# Replacements in a nanobody designed against a HicA family toxin

The target was an addiction module toxin of the HicA family.

Target sequence: MPKPIKLQIVIRVLQEKGFFFVSQKGSHAKFKKDGKPTRVVIVKMSKKEIPFGTFRSILFLSGLKEGDFIGKK

Starting nanobody (VHH), numbered sequentially along the chain: QVQLVESGGGLVQAGDSLRLSCAASGLLLDFVTMGWFRQAPGREREFVASIDDSGRTRYGTDSVKGRFAISRDNAKNTMYLQMNSLKPEDTAVYYCAAGFQGGGGAGYRYWGQGTQVTVSS

Backbone model:
């Protein structure tokens, strides 16, 4: 059963992989990475953990792989 | 798109205090490790202090540890270095840096342009 992933890890890895913080509207932070295509990821900042289903959406939008996040502290 | 900008440097007398600031854009500081480094002319860049994403701090040398304090204000997305009891040997360009590895070692990816601190006797 897949466990939720910590918000801290998600944001740290996004920034490490070249996503820069653009803005925050309410609890939702927007990150961008320039490229072909330019990728945009919205992350809800209100909980310390992100449910796995939401994390899968972040993977699809970011183009990153689960292995980029798994095993991080 | 990531930018770090130092401010607060200047010319002071031995024994004075200064507070350096590092304003960040394009990064959320509470999700990275931030550090201060300094470089005097003709010398290698020296680690001064760091603060990680959980707020843990490290200092480079014993003489810095007793006199300097690193902190951050996550709401302002700004890091600080409070420098007390300044000595002529503290004269250097001070750089802020951001990275994604813990501790005070290598792994800093983003660097500011630096702010000059000059301590006269």
């Amino acid at each position: 059963m897949p466990k939720p992933i910590k918000l801290q890890i998600v944001i740290r890895v996004l920034q490490e992989k070249g996503f820069f913080f653009v803005s925050q509207k309410g609890s939702h932070a927007k990150f961008k990475k320039d490229g072909k295509p330019t990728r945009v990821v919205i992350v809800k900042m209100s909980k310390k953990e992100i449910p796995f289903g939401t994390f899968r959406s972040i993977l699809f939008l970011s183009g990153l792989k689960e292995g980029d996040f798994i095993g991080k502290k | 798109q990531v930018q770090l900008v130092e401010s607060g440097g200047g010319l002071v007398q031995a024994g004075d205090s200064l507070r350096l600031s590092c304003a960040a854009s394009g990064l959320l500081l509470d999700f990275v490790t931030m550090g201060w480094f300094r470089q005097a002319p003709g010398r290698e860049r020296e680690f001064v202090a760091s603060i990680d994403d959980s707020g843990r701090t490290r200092y480079g040398t014993d003489s810095v540890k007793g006199r300097f304090a690193i902190s951050r204000d996550n709401a302002k997305n700004t890091m600080y270095l409070q420098m007390n009891s300044l000595k002529p040997e503290d004269t250097a360009v001070y750089y802020c840096a951001a990275g994604f590895q813990g501790g005070g070692g290598a792994g800093y990816r983003y660097w500011g342009q630096g702010t000059q601190v000059t301590v006269s006797s």

All structures and effects on binding were computed, reflecting how a predictive model judged each interface, and none was measured.

## Variant 1: p.Arg109Phe

The replacement p.Arg109Phe was predicted to destabilize the complex relative to the starting design, which served as the first reference. Binder Arg109, in CDR3, had formed a hydrogen bond to the backbone of target Glu16, whereas Phe109 made no lasting contact. A phenyl ring cannot donate that bond, which probably explained the loss. The replacement was dropped.

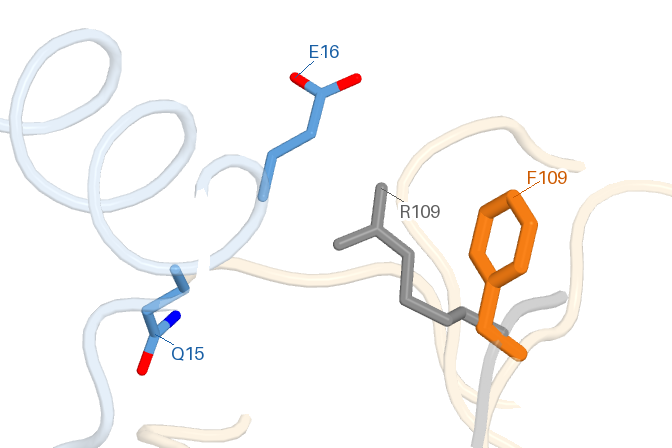
The p.Arg109Phe site beside target Gln15 and Glu16, with the old side chain in gray, the new one in orange and target residues in blue. These views use one predicted model apiece and draw its polar contacts as dashes; only those that persist from model to model count as bonds in the text.

## Variant 2: p.Leu27Phe + p.Leu28Trp

The CDR1 pair p.Leu27Phe + p.Leu28Trp ranked far lower than the reference and was discarded. Binder Leu27 had rested against target Gln15, while Leu28 had hydrogen-bonded to Gln15 through its backbone and packed against target Phe21 and Phe31. The variant could not be placed reliably on the target. The larger rings may have crowded a surface that suited leucine, but neither could be blamed individually.

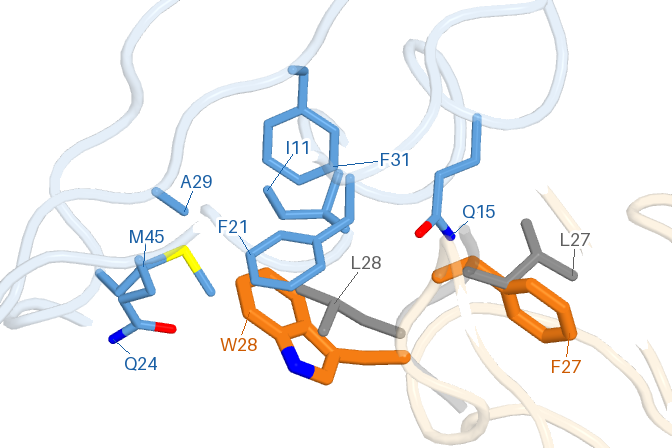
The p.Leu27Phe + p.Leu28Trp sites among target residues including Gln15, Phe21 and Phe31.

## Variant 3: p.Leu28Phe + p.Phe31Tyr

With p.Leu28Phe + p.Phe31Tyr, the nanobody was predicted to bind much more weakly. In the reference, binder Leu28 lay against the target's strand phenylalanines, and binder Phe31, also in CDR1, covered target helix residues Leu7, Gln8 and Ile11 along with loop residue Met45. No trustworthy pose emerged for the variant. As in variant 2, an aromatic ring at binder position 28 was a plausible but unisolated cause. The reference stood.

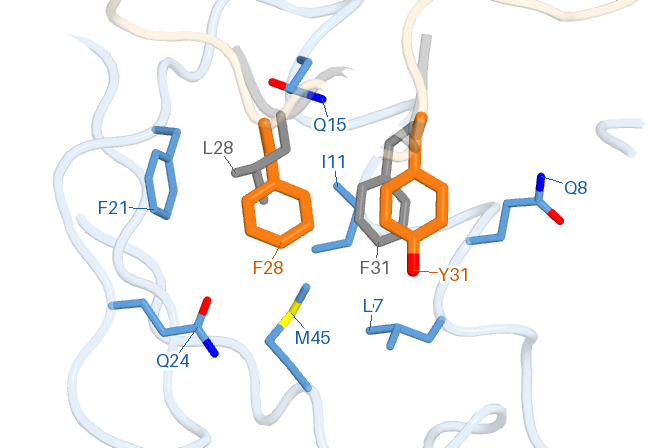
The p.Leu28Phe + p.Phe31Tyr sites with target residues including Gln8, Ile11, Phe21 and Met45.

## Variant 4: p.Phe31Trp + p.Phe100Leu

Combining p.Phe31Trp + p.Phe100Leu was predicted to destabilize the complex severely, and neither was kept. Binder Phe31 had occupied the patch around target Ile11, and Phe100 in CDR3 had lain across target Gln15 and Glu16. The new arrangement was too uncertain to read. Tryptophan might have been too bulky for the first site, or leucine might have lacked the broad, flat face suited to the second.

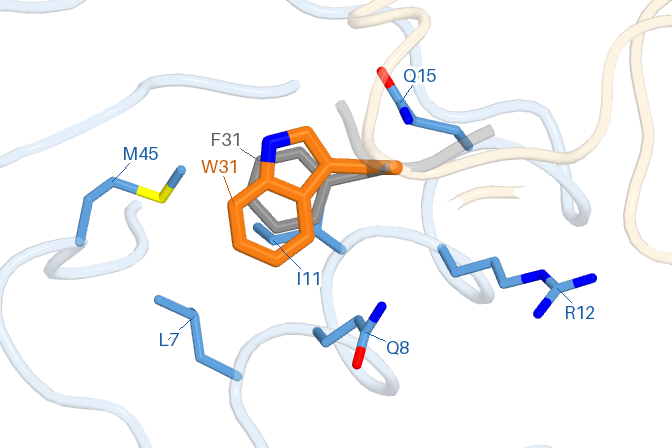
The p.Phe31Trp site with target residues including Leu7, Gln8, Ile11 and Met45.

## Variant 5: p.Phe31Tyr + p.Gly55Asp

The variant carrying p.Phe31Tyr + p.Gly55Asp ranked higher and became the reference. Binder Tyr31 retained the packing against target Gln8, Ile11 and Met45, though not against Leu7. Position 55 in CDR2 had no persistent target contact as either glycine or aspartate, so the contacts did not explain the gain. Tyrosine was evidently tolerated here, which made binder Phe28 the likelier problem in variant 3.

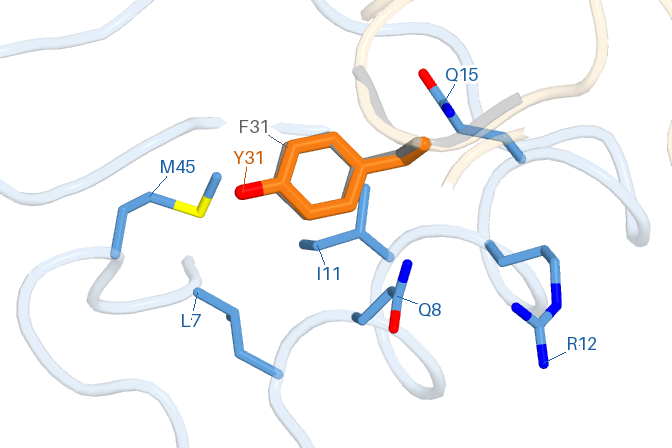
A view of p.Phe31Tyr and nearby target residues, among them Leu7, Gln8, Ile11 and Met45.

## Variant 6: p.Leu27Gly + p.Tyr31Ser

Much weaker binding was predicted for p.Leu27Gly + p.Tyr31Ser, which was set aside. Glycine removed the binder side chain that had leaned on target Gln15, and serine removed the ring that had covered target Gln8, Ile11 and Met45. No dependable binding mode was found. Loss of nonpolar surface from CDR1 was a reasonable explanation, perhaps compounded by the backbone flexibility of glycine.

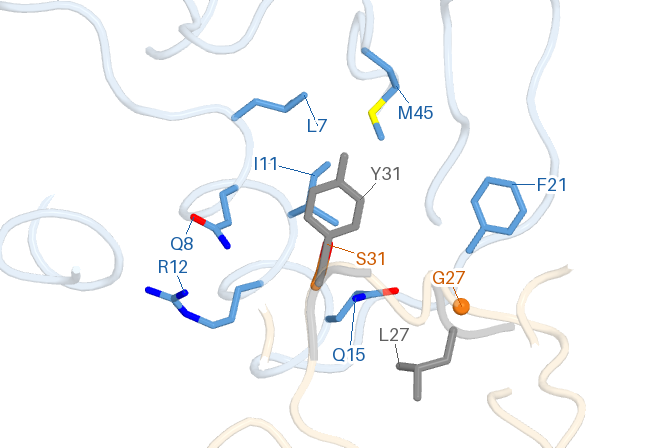
The p.Leu27Gly + p.Tyr31Ser variant laid onto the reference pose, with target residues including Gln8, Ile11, Gln15 and Met45.

## Variant 7: p.Gly102Lys

The single replacement p.Gly102Lys was predicted to stabilize the complex and was carried forward. Binder Gly102 in CDR3 had not engaged the target, while Lys102 sat near target Arg12. Like charges ordinarily repel, so this contact did not account for the improvement. Replacing a glycine may instead have restrained a very flexible loop, although that remained an inference.

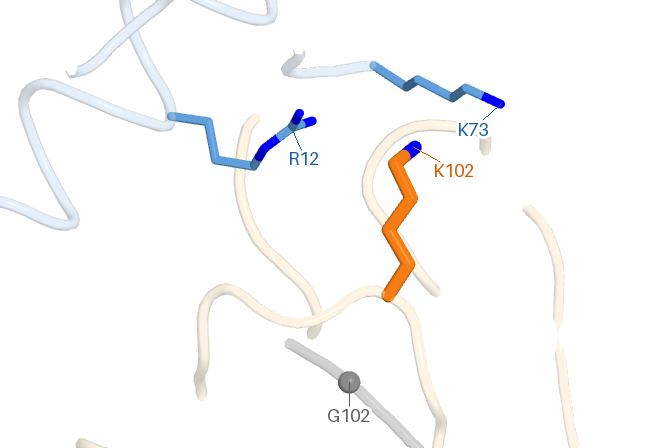
The p.Gly102Lys site with target Arg12 and Lys73.

## Variant 8: p.Leu27Met + p.Phe100Asn

The pair p.Leu27Met + p.Phe100Asn ranked far lower, leaving the reference unchanged. Binder Met27 packed against target Gln15 as leucine had, but Asn100 only grazed Glu16, where phenylalanine had covered both Gln15 and Glu16. Elsewhere, binder Asp53 gained a hydrogen bond to target Gln8, and binder Lys102 moved away from target Arg12. The lost aromatic packing seemed the likeliest cause, though methionine was not tested separately.

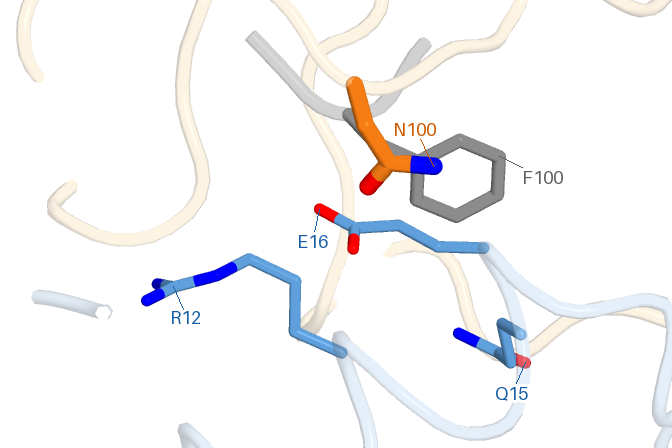
The p.Phe100Asn site alongside target Arg12, Gln15 and Glu16.

## Variant 9: p.Arg109Ala

The p.Arg109Ala variant was predicted to bind more weakly, so arginine was retained. Binder Ala109 lost the hydrogen bond to the target Glu16 backbone and formed nothing steady in its place. A large ring and a small methyl group had now both fallen short at this position, suggesting that it depended on the reach and hydrogen-bond donors of arginine.

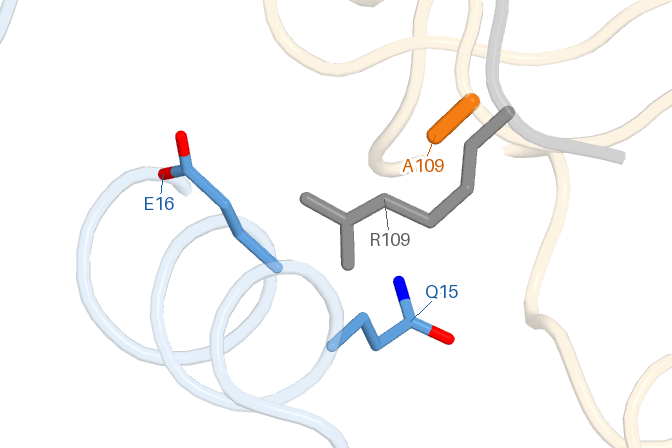
The p.Arg109Ala site beside target Gln15 and Glu16.

## Variant 10: p.Met34Ala + p.Gln101Leu

Tighter binding was predicted for p.Met34Ala + p.Gln101Leu, and both replacements entered the reference. Neither binder position 34 in CDR1 nor position 101 in CDR3 touched the target consistently, before or after, so the contacts offered no explanation. An indirect effect on how the loops sat was possible, but this comparison could not assign it to either replacement.

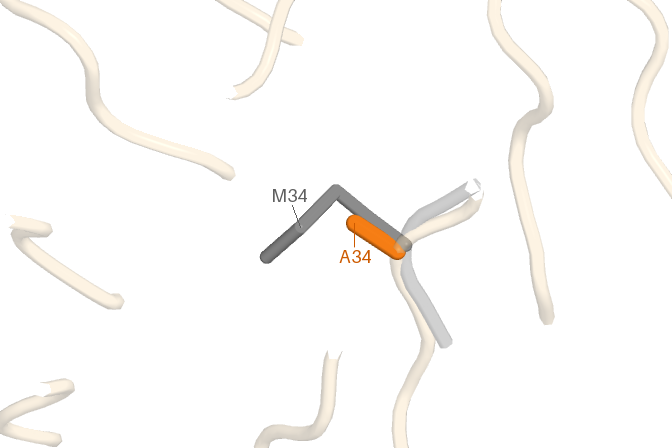
The p.Met34Ala site, with no target residue close enough to be drawn.

## Variant 11: p.Val32Ile + p.Ser54Asn

With p.Val32Ile + p.Ser54Asn, the design ranked about level with the reference and was not adopted. Binder Ile32 in CDR1 brushed target Gln15 just as valine had. In CDR2, Asn54 turned a marginal contact with target Gln8 into a hydrogen bond, and binder Tyr31 gained a backbone hydrogen bond to target Gln15. These bonds may have done little more than replace ones otherwise made with water.

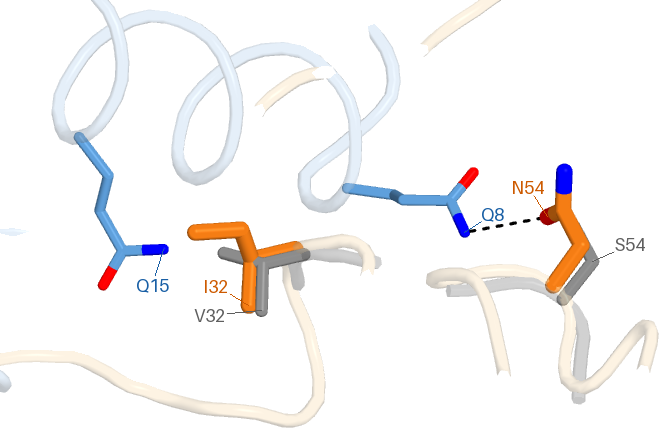
The p.Val32Ile + p.Ser54Asn sites with target Gln8 and Gln15.

## Variant 12: p.Arg58Thr + p.Ala106Val

Predicted stability was essentially unchanged by p.Arg58Thr + p.Ala106Val. Binder positions 58 in CDR2 and 106 in CDR3 had no sustained contact with the target in either design. Removing a positive charge and adding a little nonpolar bulk away from the contact surface apparently had little net effect, and the reference was kept.

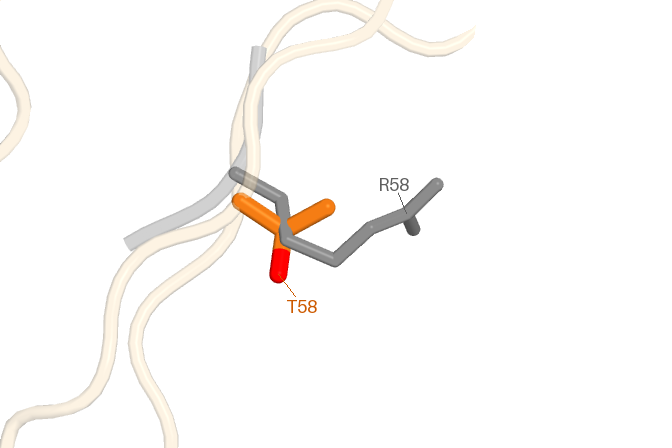
The p.Arg58Thr site of this pair, with no target residue within drawing range.

## Variant 13: p.Arg58Thr

Tested alone, p.Arg58Thr also ranked about the same as the reference and was not carried forward. Binder Thr58, like the arginine, stayed out of the interface. Packing between binder Arg109 and target Glu16, present in the reference, disappeared without evident cost. Read with variant 12, this suggested that p.Ala106Val had been roughly neutral too.

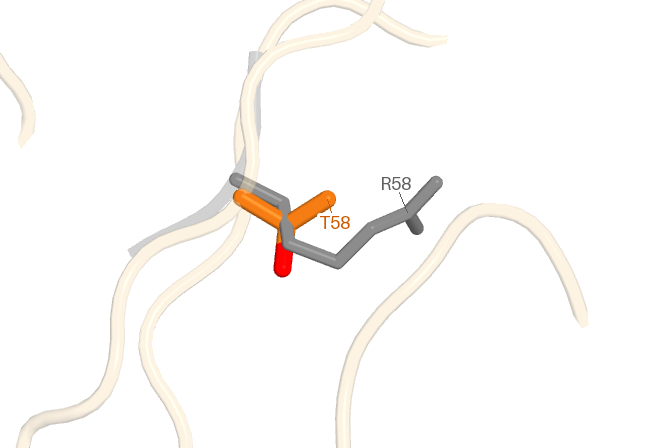
The single p.Arg58Thr replacement, with no target residue near enough to show.

## Variant 14: p.Asp53Trp + p.Lys102Tyr

The variant p.Asp53Trp + p.Lys102Tyr was predicted to bind about as tightly as the reference, which stayed in place. Binder Asp53 in CDR2 had formed a salt bridge with target Arg12 and had met target Gln8 through packing and a backbone hydrogen bond. Trp53 gave up the polar bonds and packed against both residues. Binder Tyr102 rested on target Lys72, and the like-charge pairing with Arg12 was gone. New packing and reduced repulsion may have offset the lost bonds.

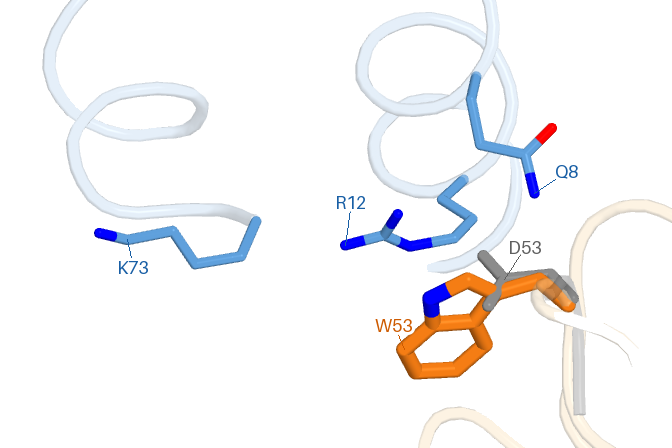
The p.Asp53Trp site with target Gln8, Arg12 and Lys73.

## Variant 15: p.Tyr31Phe + p.Gly107Glu

No clear change in rank followed p.Tyr31Phe + p.Gly107Glu, and neither was retained. Binder Phe31 covered target Gln8, Ile11 and Met45 as tyrosine had, while Glu107 in CDR3 found no regular partner on the target. A salt bridge appeared between binder Lys102 and target Glu16 without a net benefit. The conserved packing suggested that the ring at binder position 31 mattered more than its hydroxyl.

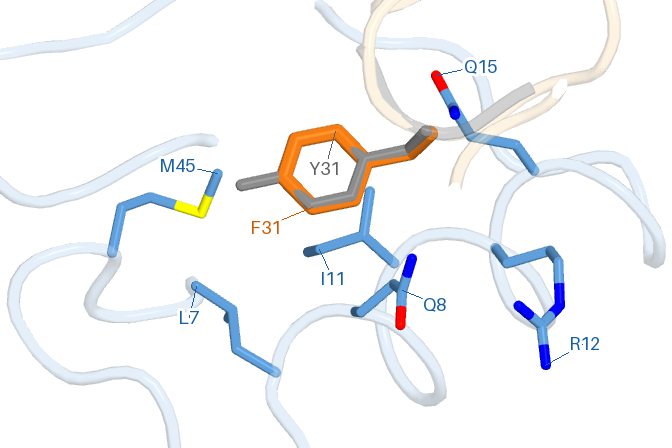
The p.Tyr31Phe site among target residues including Gln8, Ile11 and Met45.

## Variant 16: p.Leu28Gly + p.Phe100Trp

The replacements p.Leu28Gly + p.Phe100Trp were predicted to destabilize the complex greatly and were rejected. The first removed the binder side chain that had met target Phe21 and Phe31, and the second enlarged the ring that had lain on target Gln15 and Glu16. The variant's position on the target was unresolved. An emptied hydrophobic contact, crowding at the helix, or both could have been responsible.

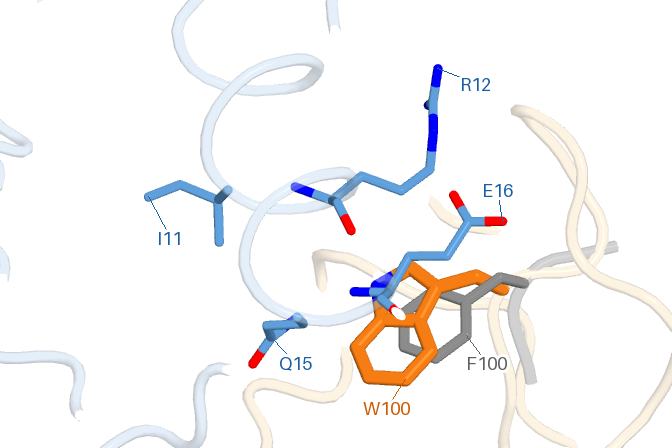
The p.Phe100Trp site, with the variant laid onto the reference pose beside target Ile11, Arg12, Gln15 and Glu16.

## Variant 17: p.Tyr31Phe + p.Leu101Gln

Restoring two starting residues through p.Tyr31Phe + p.Leu101Gln left predicted binding about the same, and the reference was kept. Binder Phe31 added target Leu7 to the packing on Gln8, Ile11 and Met45, and Gln101 remained disengaged. Neither Tyr31 nor Leu101 therefore appeared essential. That pointed toward binder Asp55 and Ala34 as contributors to the earlier gains, though neither had been tested alone.

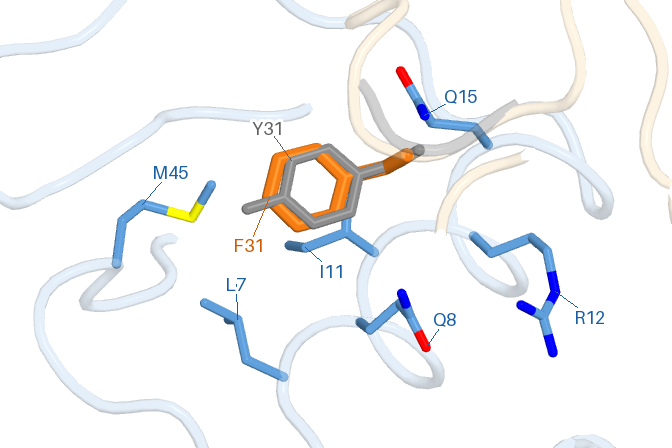
A view of p.Tyr31Phe with target residues including Leu7, Gln8, Ile11 and Met45.

## Variant 18: p.Asp53His + p.Phe100Tyr

The combination p.Asp53His + p.Phe100Tyr ranked lower and was dropped. Binder His53 lay against target Arg12 but lost the salt bridge and the contacts with Gln8. Binder Tyr100 no longer held onto the target, and Arg109 lost its packing on target Glu16.

A new backbone hydrogen bond from binder Asp30 to target Gln8 and packing of binder Leu101 on Glu16 did not compensate. Since variant 14 had tolerated losing the salt bridge, the displaced ring at position 100 seemed the likelier cause, but the replacements were not separated.

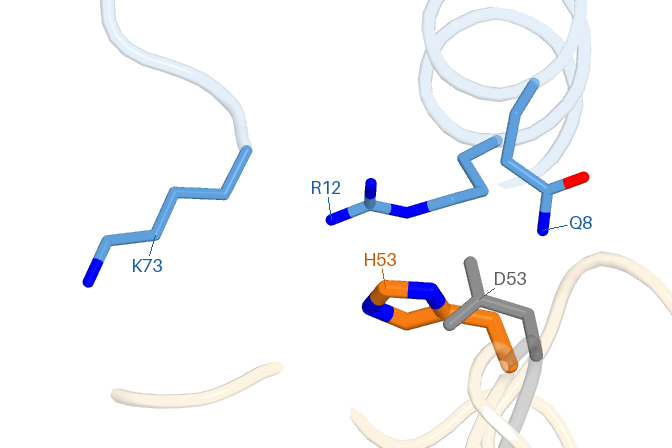
The p.Asp53His site with target Gln8, Arg12 and Lys73.

## Variant 19: p.Leu28Val + p.Gly105Asn

With p.Leu28Val + p.Gly105Asn, the nanobody was predicted to bind far more weakly, and the reference stood. Binder Val28 kept the backbone hydrogen bond to target Gln15 and still met target Phe21 and Phe31. Asn105 in CDR3, like the glycine, made no stable contact, and binder Arg109 lost its packing on target Glu16.

These contacts did not explain so large a drop, especially as variant 13 had lost the same packing harmlessly. The shorter, beta-branched valine may have fitted less snugly, or asparagine may have altered the CDR3 backbone.

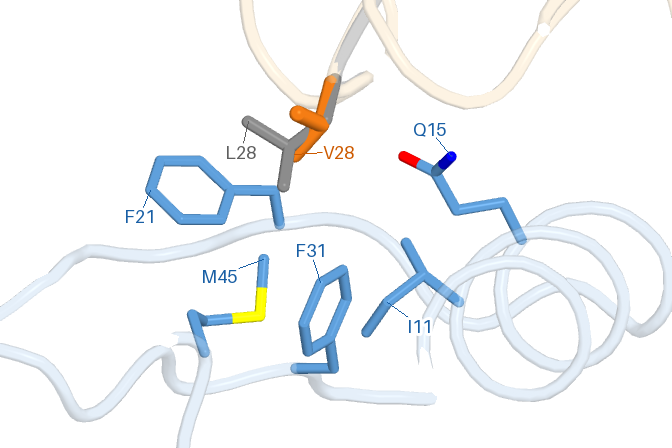
The p.Leu28Val site with target Ile11, Gln15, Phe21, Phe31 and Met45.

## Final design: p.Phe31Tyr + p.Met34Ala + p.Gly55Asp + p.Gln101Leu + p.Gly102Lys

The best design overall was variant 10, which also carried the replacements from variants 5 and 7. It ranked far higher than the starting nanobody, and its interface was predicted with confidence.

Final sequence: QVQLVESGGGLVQAGDSLRLSCAASGLLLDYVTAGWFRQAPGREREFVASIDDSDRTRYGTDSVKGRFAISRDNAKNTMYLQMNSLKPEDTAVYYCAAGFLKGGGAGYRYWGQGTQVTVSS

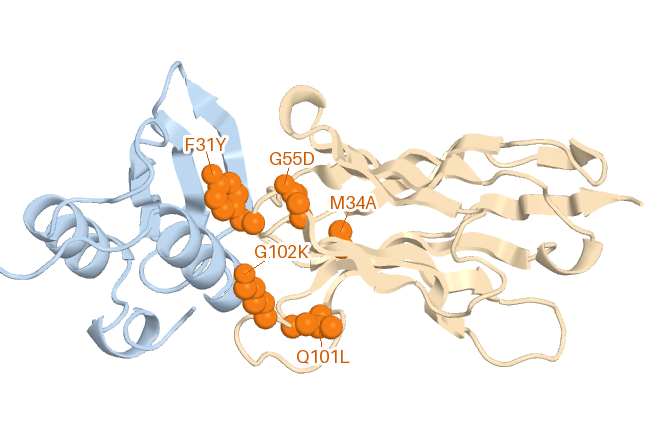
The whole final complex, with the target in pale blue, the binder in pale orange and the side chains that differ from the start as orange spheres.

## What the predictions favored for this target

The predictions favored a binder that covered the target helix from Gln8 to Glu16 and reached the neighboring strand residues Phe21 and Phe31. In CDR1, binder Gly26 paired backbone to backbone with target Phe21, Leu27 packed on target Gln15, and Leu28 joined a backbone hydrogen bond to Gln15 with packing on the two phenylalanines. Binder position 31 suited phenylalanine or tyrosine over target Gln8, Ile11 and Met45.

In CDR3, the preferred residues were Phe100, lying across target Gln15 and Glu16, and Arg109, bonding to the Glu16 backbone. Binder Lys102 outranked glycine for reasons its contacts left unclear. In CDR2, Asp53 complemented target Arg12, although tryptophan did about as well when accompanied by binder Tyr102. Binder Ala34 and Asp55 arrived in improved variants without contacting the target, so positions outside the interface also appeared worth exploring.

The predictions argued against phenylalanine or alanine at binder position 109. Every variant that changed binder Leu27, Leu28 or Phe100, or put serine or tryptophan at position 31, also ranked lower, usually by a wide margin, though all of that evidence came from paired replacements. Extra hydrogen bonds and an extra salt bridge brought no clear gain. Overall, the predictions favored preserving the size and shape of the leucines and aromatic rings at the interface over adding polar contacts around them.